Substitutions in a nanobody directed against a rhodanese-like domain-containing protein

Target, a rhodanese-like domain-containing protein from Pseudomonadota: MSKSSAERVAAAKAEIESVDVETAKGLIGNNRYVFVDVRDSAELEAGKIPGSVHSHRGGLEFALDAASDFRNPELTGGRTLVMVCGSGGRAALATKLAIEFGHPAVCLEGGMKAWIGADGPLSGA

Starting nanobody, numbered sequentially along the chain: QVQLQESGGGLVQAGGSLRLSCAVSGITSSIKVMYWYRQAPGKQRELVAIILIGGKTNYADSAKGRFTISRDNTKNTVYLQMDNLKPEDTAVYYCNALKNLVEYWGQGTQVTVSS

Predicted structure:
Amino acid sequence: MSKSSAERVAAAKAEIESVDVETAKGLIGNNRYVFVDVRDSAELEAGKIPGSVHSHRGGLEFALDAASDFRNPELTGGRTLVMVCGSGGRAALATKLAIEFGHPAVCLEGGMKAWIGADGPLSGA
Amino acid sequence: QVQLQESGGGLVQAGGSLRLSCAVSGITSSIKVMYWYRQAPGKQRELVAIILIGGKTNYADSAKGRFTISRDNTKNTVYLQMDNLKPEDTAVYYCNALKNLVEYWGQGTQVTVSS
Repeated sequence: MSKSSAERVAAAKAEIESVDVETAKGLIGNNRYVFVDVRDSAELEAGKIPGSVHSHRGGLEFALDAASDFRNPELTGGRTLVMVCGSGGRAALATKLAIEFGHPAVCLEGGMKAWIGADGPLSGA
Repeated sequence: QVQLQESGGGLVQAGGSLRLSCAVSGITSSIKVMYWYRQAPGKQRELVAIILIGGKTNYADSAKGRFTISRDNTKNTVYLQMDNLKPEDTAVYYCNALKNLVEYWGQGTQVTVSS
């Protein structure tokens, strides 16, 4: 029996930690953290968080695996991952995945929608 | 403040068993994910096992089938049951958690497996 996407997101959110936008703004430029944008490439054309690393959701399992030839060193170096998507659903799933690979990770509450709504800094518009 | 304290290490012969404990104090809410790591002399620290608040677990290949991670949320304690121990399991074992963007580590407990 399959769960709905909403049920899968809710289950992930129950097992992860999240960070609100105002707290996350304070993390920009702090080398202990990295924002990880899991949106599709086309979505980034409207802007992204300064300094964020793009790792679209479809390839993330390989990017997070330190033993894989396809790993992304920006994600596997021990920094805390701040997972970002449009509204938070994909990021919640990505956060749970990162935790299961042993990476410290949190989810940005409300994603880019909340970030933009709180006048969060943008780059690459 | 959040503190993690490991216990249960010691000297054991190969084939034996040990149960490690990690007690968490200084919190008012549950920690969502807890980890066990180990570090042998001259080697990098390595992940051993993961347990999420809902009970889901993952293990490193070296631990699968021999080690069992569990948690008792009423005591805020995480356990690592280690069976069929081998000399290569000799290491300092650390528990680890992330809470409110901060990583916490215990001081470690020594496990020594003699042949």

All structures and binding changes described here are computational predictions, not measurements.

Step 1. Relative to the starting nanobody, E103Q in CDR3 is predicted to be beneficial for binding. Gln103 rests against target Pro104, as the glutamate does, and adds a hydrogen bond to the backbone of target Gly78. A neutral amide may suit this site better than a negative charge. This variant becomes the current lead.

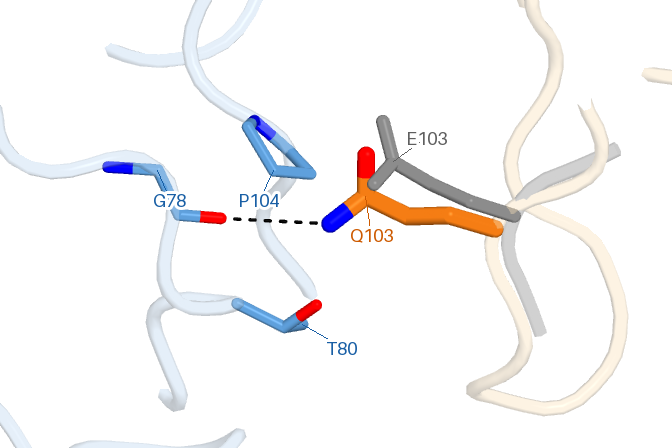
E103Q beside target Gly78, Thr80 and Pro104, with the old side chain gray, the new one orange and target residues blue. Dashes in these pictures mark polar contacts in a single prediction; some don't hold up in repeat predictions, and the text doesn't count them.

Step 2. The CDR1 substitution V33D is expected to give a far looser binder than the current lead. Binder Val33 makes a hydrophobic contact with target Ile99, whereas the aspartate variant cannot be placed reliably. Burying a carboxylate against isoleucine is plausibly costly, although there is no dependable structure to show it. Val33 stays.

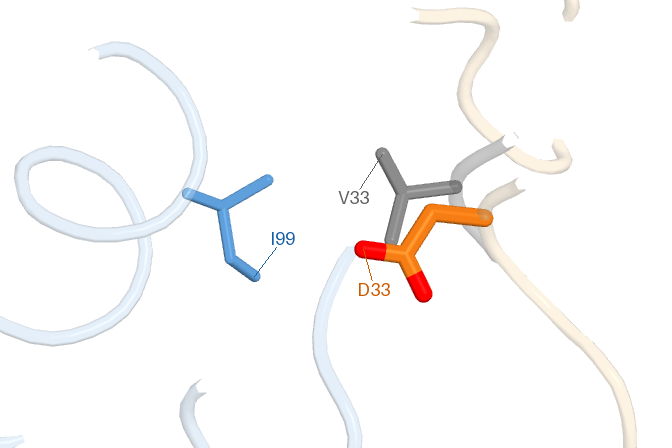
V33D and target Ile99.

Step 3. With K32H in CDR1, predicted binding is about the same as for the current lead. Histidine still lies along target Glu15, Ile16 and Glu17 and hydrogen bonds to the Ile16 backbone. It lacks lysine's bond to the backbone of target Ala14, which therefore seems dispensable. Lys32 is retained.

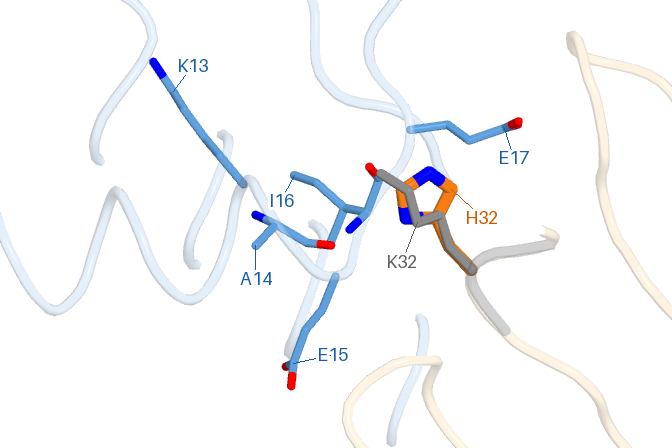
K32H alongside the target stretch from Lys13 to Glu17.

Step 4. Y35S in CDR1 is predicted to be detrimental to binding relative to the current lead. The tyrosine ring covers target Gly102, while serine makes no lasting contact with the target. Glycine leaves the backbone open to a large side chain, and serine is probably too short to reach it. New contacts from binder Ile50 and Leu52 do not make up the loss, and serine is not adopted.

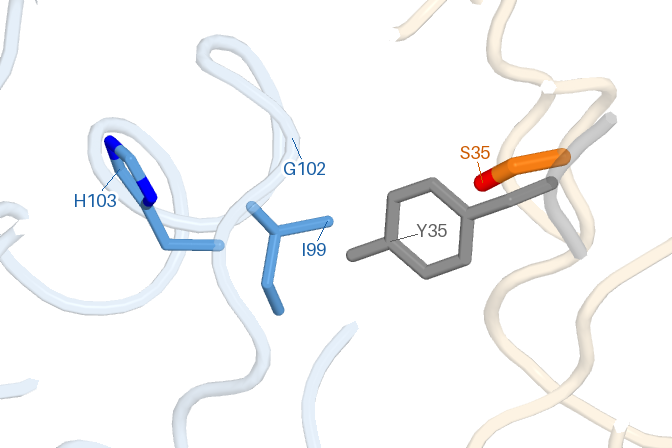
Y35S with target Ile99, Gly102 and His103.

Step 5. The K56L variant, altered in CDR2, is predicted to be a looser binder than the current lead. Leucine removes a positive charge close to target Lys96 and leans against target Glu100. Any relief from repulsion may be outweighed by placing a hydrophobic group among charged residues. The lead keeps Lys56.

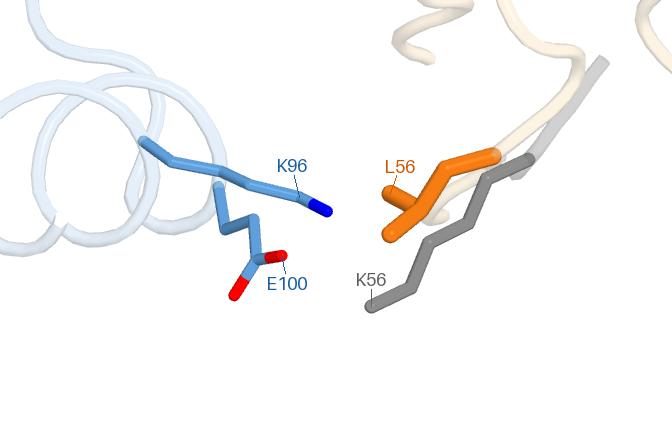
K56L near target Lys96 and Glu100.

Step 6. With Q103N in place, modelled binding roughly matches that of the current lead. The shorter amide still touches target Pro104 but loses the bond to target Gly78, while binder Tyr35 and Leu52 gain contacts with target Ile99. This suggests that neutrality at binder position 103 matters more than that particular hydrogen bond. Gln103 remains.

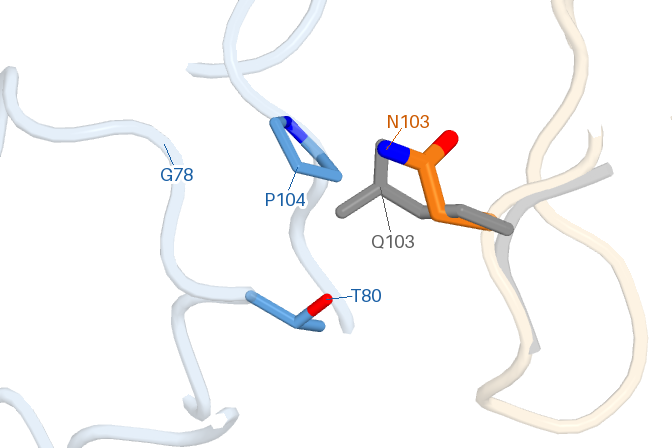
Q103N with target Gly78, Thr80 and Pro104.

Step 7. L101W in CDR3 is expected to be neutral for binding relative to the current lead. On the target, tryptophan keeps the contacts with Val19 and Val106 and the backbone-mediated bond to Tyr33, but trades packing against Leu27 and Tyr33 for Thr23. This largely hydrophobic patch appears to accept a bigger side chain without rewarding it. Leu101 is kept.

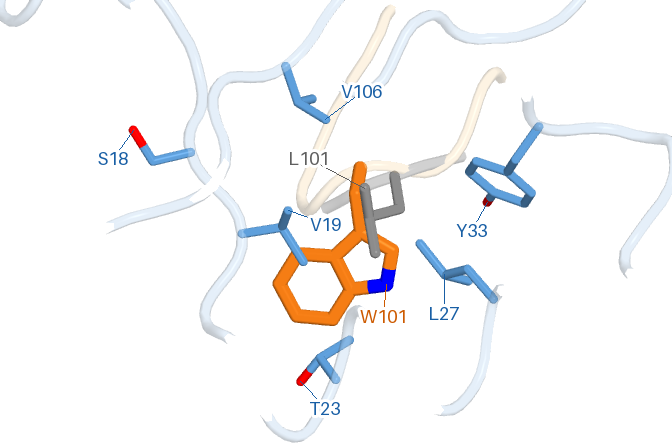
L101W among target Val19, Thr23, Leu27, Tyr33 and Val106.

Step 8. V33N is predicted to yield a looser binder than the current lead. Asparagine still touches target Ile99 and adds a hydrogen bond to the backbone of target Glu15. However, binder Lys32 and Leu52 lose their packing against Glu15, and Lys32 also leaves target Glu17. As with aspartate, a polar group seems a poor replacement for valine here, and the substitution is dropped.

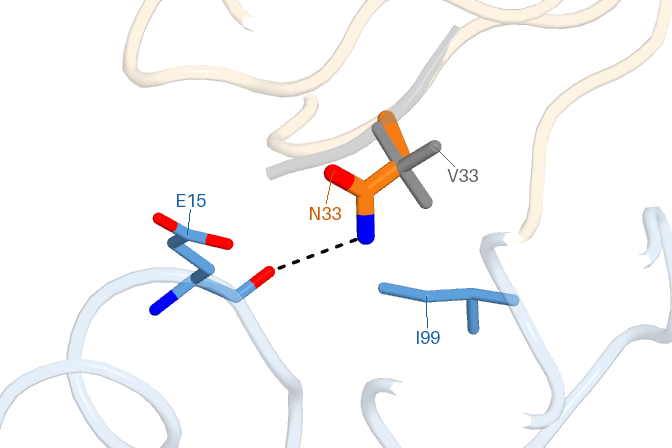
V33N with target Glu15 and Ile99.

Step 9. With L98F in CDR3, binding is expected to be about the same as for the current lead. Phenylalanine preserves leucine's contacts with target Thr80, Pro104 and Ala105 and also reaches Val106. Binder Leu101 meanwhile loses contact with target Val19, so the larger ring may simply redistribute the packing. Leu98 stays.

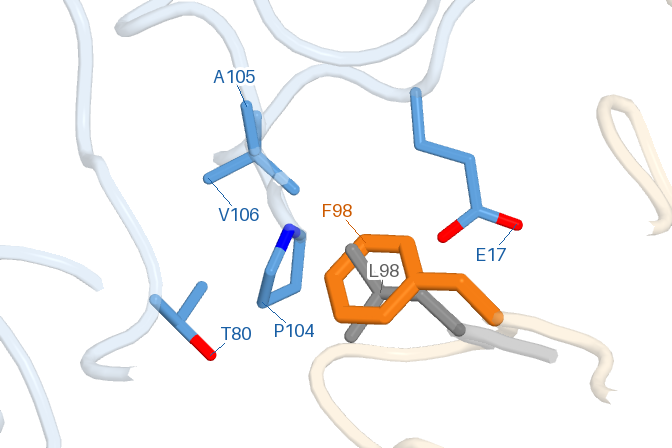
L98F beside target Thr80, Pro104, Ala105 and Val106.

Step 10. Relative to the current lead, L98I is predicted to be highly detrimental to binding. Leucine sits against target Thr80, Pro104 and Ala105, whereas isoleucine only grazes target Glu17, Thr80, Pro104 and Val106. The two are equal in size and similarly hydrophobic, which points to shape: branching next to the backbone may prevent a close fit. The substitution is discarded.

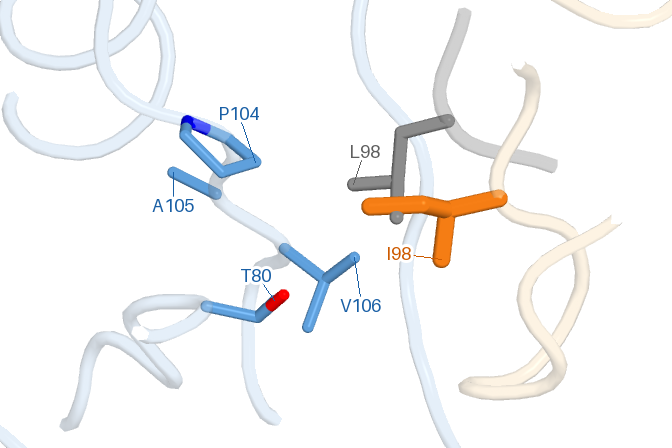
L98I with target Thr80, Pro104, Ala105 and Val106.

Step 11. The K56N variant is computed to be on par with the current lead. Asparagine removes the like-charge pairing with target Lys96 and makes only glancing contact with it and target Glu15, while the backbone of binder Gly54 gains a bond to Glu15. Taken with K56L, this suggests that the position tolerates a polar residue better than a hydrophobic one and needs no charge. Lys56 is retained.

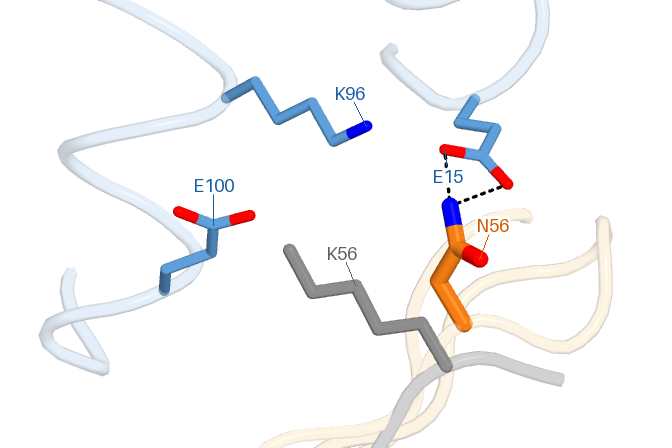
K56N near target Glu15, Lys96 and Glu100.

Step 12. With Y35F in place, predicted binding is far stronger than for the current lead. Tyrosine contacts only target Gly102, but phenylalanine lies against target Ile99, Gly102, His103 and Pro104. Without a hydroxyl that needs water or a bonding partner, the ring can presumably settle more closely onto this surface. Elsewhere, binder Ile50 reaches target Ile99 and binder Lys56 forms a salt bridge with target Glu15, while the bridge from binder Lys99 to target Glu17 is lost. Y35F joins E103Q in the current lead.

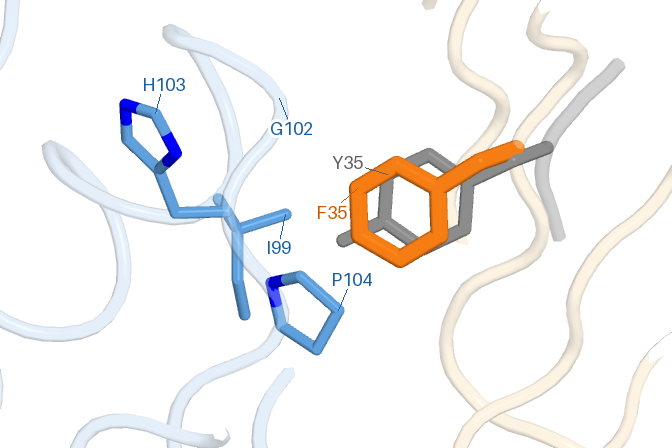
Y35F with target Ile99, Gly102, His103 and Pro104.

Step 13. G54T in CDR2 is expected to be beneficial for binding relative to the current lead. Glycine scarcely reaches target Glu15, whereas threonine both presses against it and forms a hydrogen bond with it. A small hydroxyl-bearing side chain plausibly complements this acidic residue. G54T is carried forward with Y35F and E103Q.

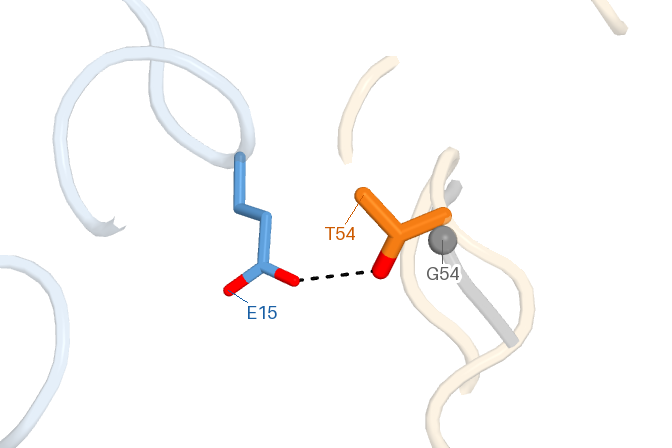
G54T and target Glu15.

Step 14. L98Y is predicted to make a far looser binder than the current lead. Tyrosine keeps the contacts with target Pro104 and Ala105 and adds a bond to the Ala105 backbone. However, binder Phe35 loses target His103 and Pro104, and the backbone of binder Leu101 loses its bond to target Glu17. Since phenylalanine is tolerated in the earlier Tyr35 background, the cause may be the hydroxyl, or competition with Phe35 for the same surface. Leu98 is kept.

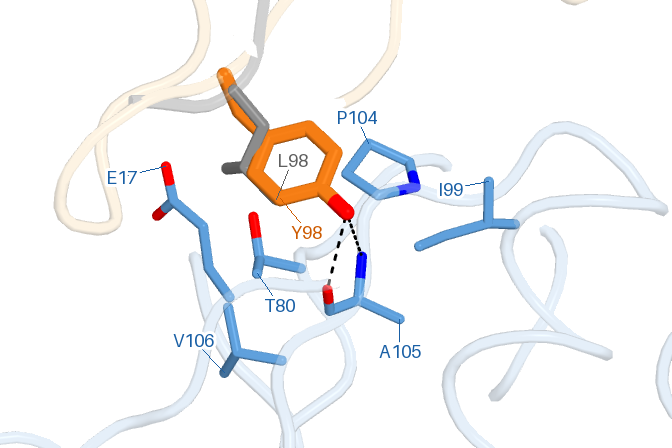
L98Y among target Glu17, Ile99, Pro104 and Ala105.

Step 15. With V102A in CDR3, computed binding is about the same as for the current lead. Both side chains merely brush target Tyr33, so this binder position probably contributes little to the interface. Val102 remains.

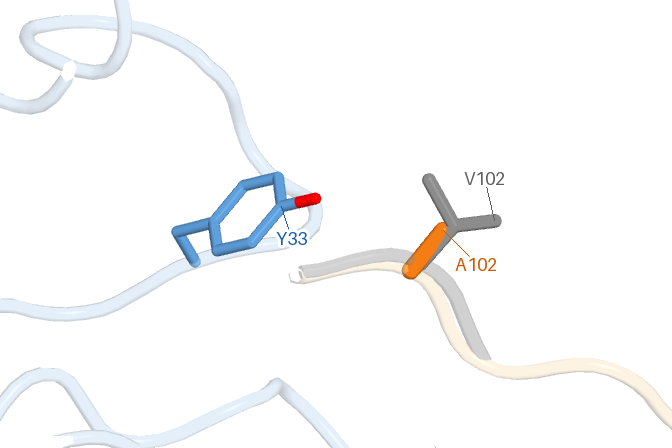
V102A and target Tyr33.

Step 16. The reversion Q103E is predicted to be highly detrimental to binding relative to the current lead. Glutamate still meets target Pro104 but loses the hydrogen bonds to target Gly78 and Thr80. Binder Phe35 also loses target His103 and Pro104, and binder Leu101 its backbone bond to target Glu17. Unlike an amide, a carboxylate cannot donate hydrogen bonds and is costly to remove from water, which may explain the result. Gln103 stays.

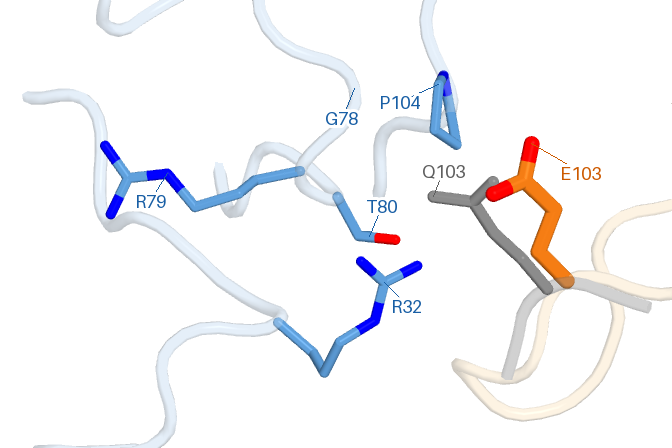
Q103E beside target Gly78, Arg79, Thr80 and Pro104.

The best design overall carries Y35F, G54T and E103Q. Its interface is modelled with confidence, and it is predicted to bind far more strongly than the starting nanobody.

Final sequence: QVQLQESGGGLVQAGGSLRLSCAVSGITSSIKVMFWYRQAPGKQRELVAIILITGKTNYADSAKGRFTISRDNTKNTVYLQMDNLKPEDTAVYYCNALKNLVQYWGQGTQVTVSS

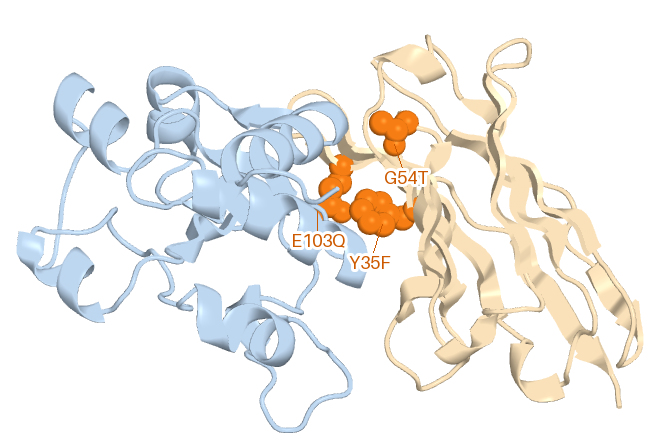
The final complex, with the target pale blue, the binder pale orange and the side chains from Y35F, G54T and E103Q as orange spheres.

The predictions favor a binder that covers the target surface from Ile99 to Ala105 with closely fitting nonpolar side chains: valine at binder position 33, phenylalanine at 35 and leucine at 98, where phenylalanine is also tolerated alongside Tyr35. Around this core, they favor a neutral amide at binder position 103, near target Gly78 and Thr80, threonine at 54, facing target Glu15, and a polar residue such as lysine or asparagine at 56. Binder position 32 accepts lysine or histidine against target Glu15 to Glu17, and position 101 accepts leucine or tryptophan against target Val19 and Val106.

The predictions disfavor aspartate or asparagine at binder position 33, serine at 35, leucine at 56, isoleucine or tyrosine at 98, and glutamate at 103. As V33N and L98Y suggest, an added hydrogen bond is a poor trade when neighboring residues lose their packing against the target.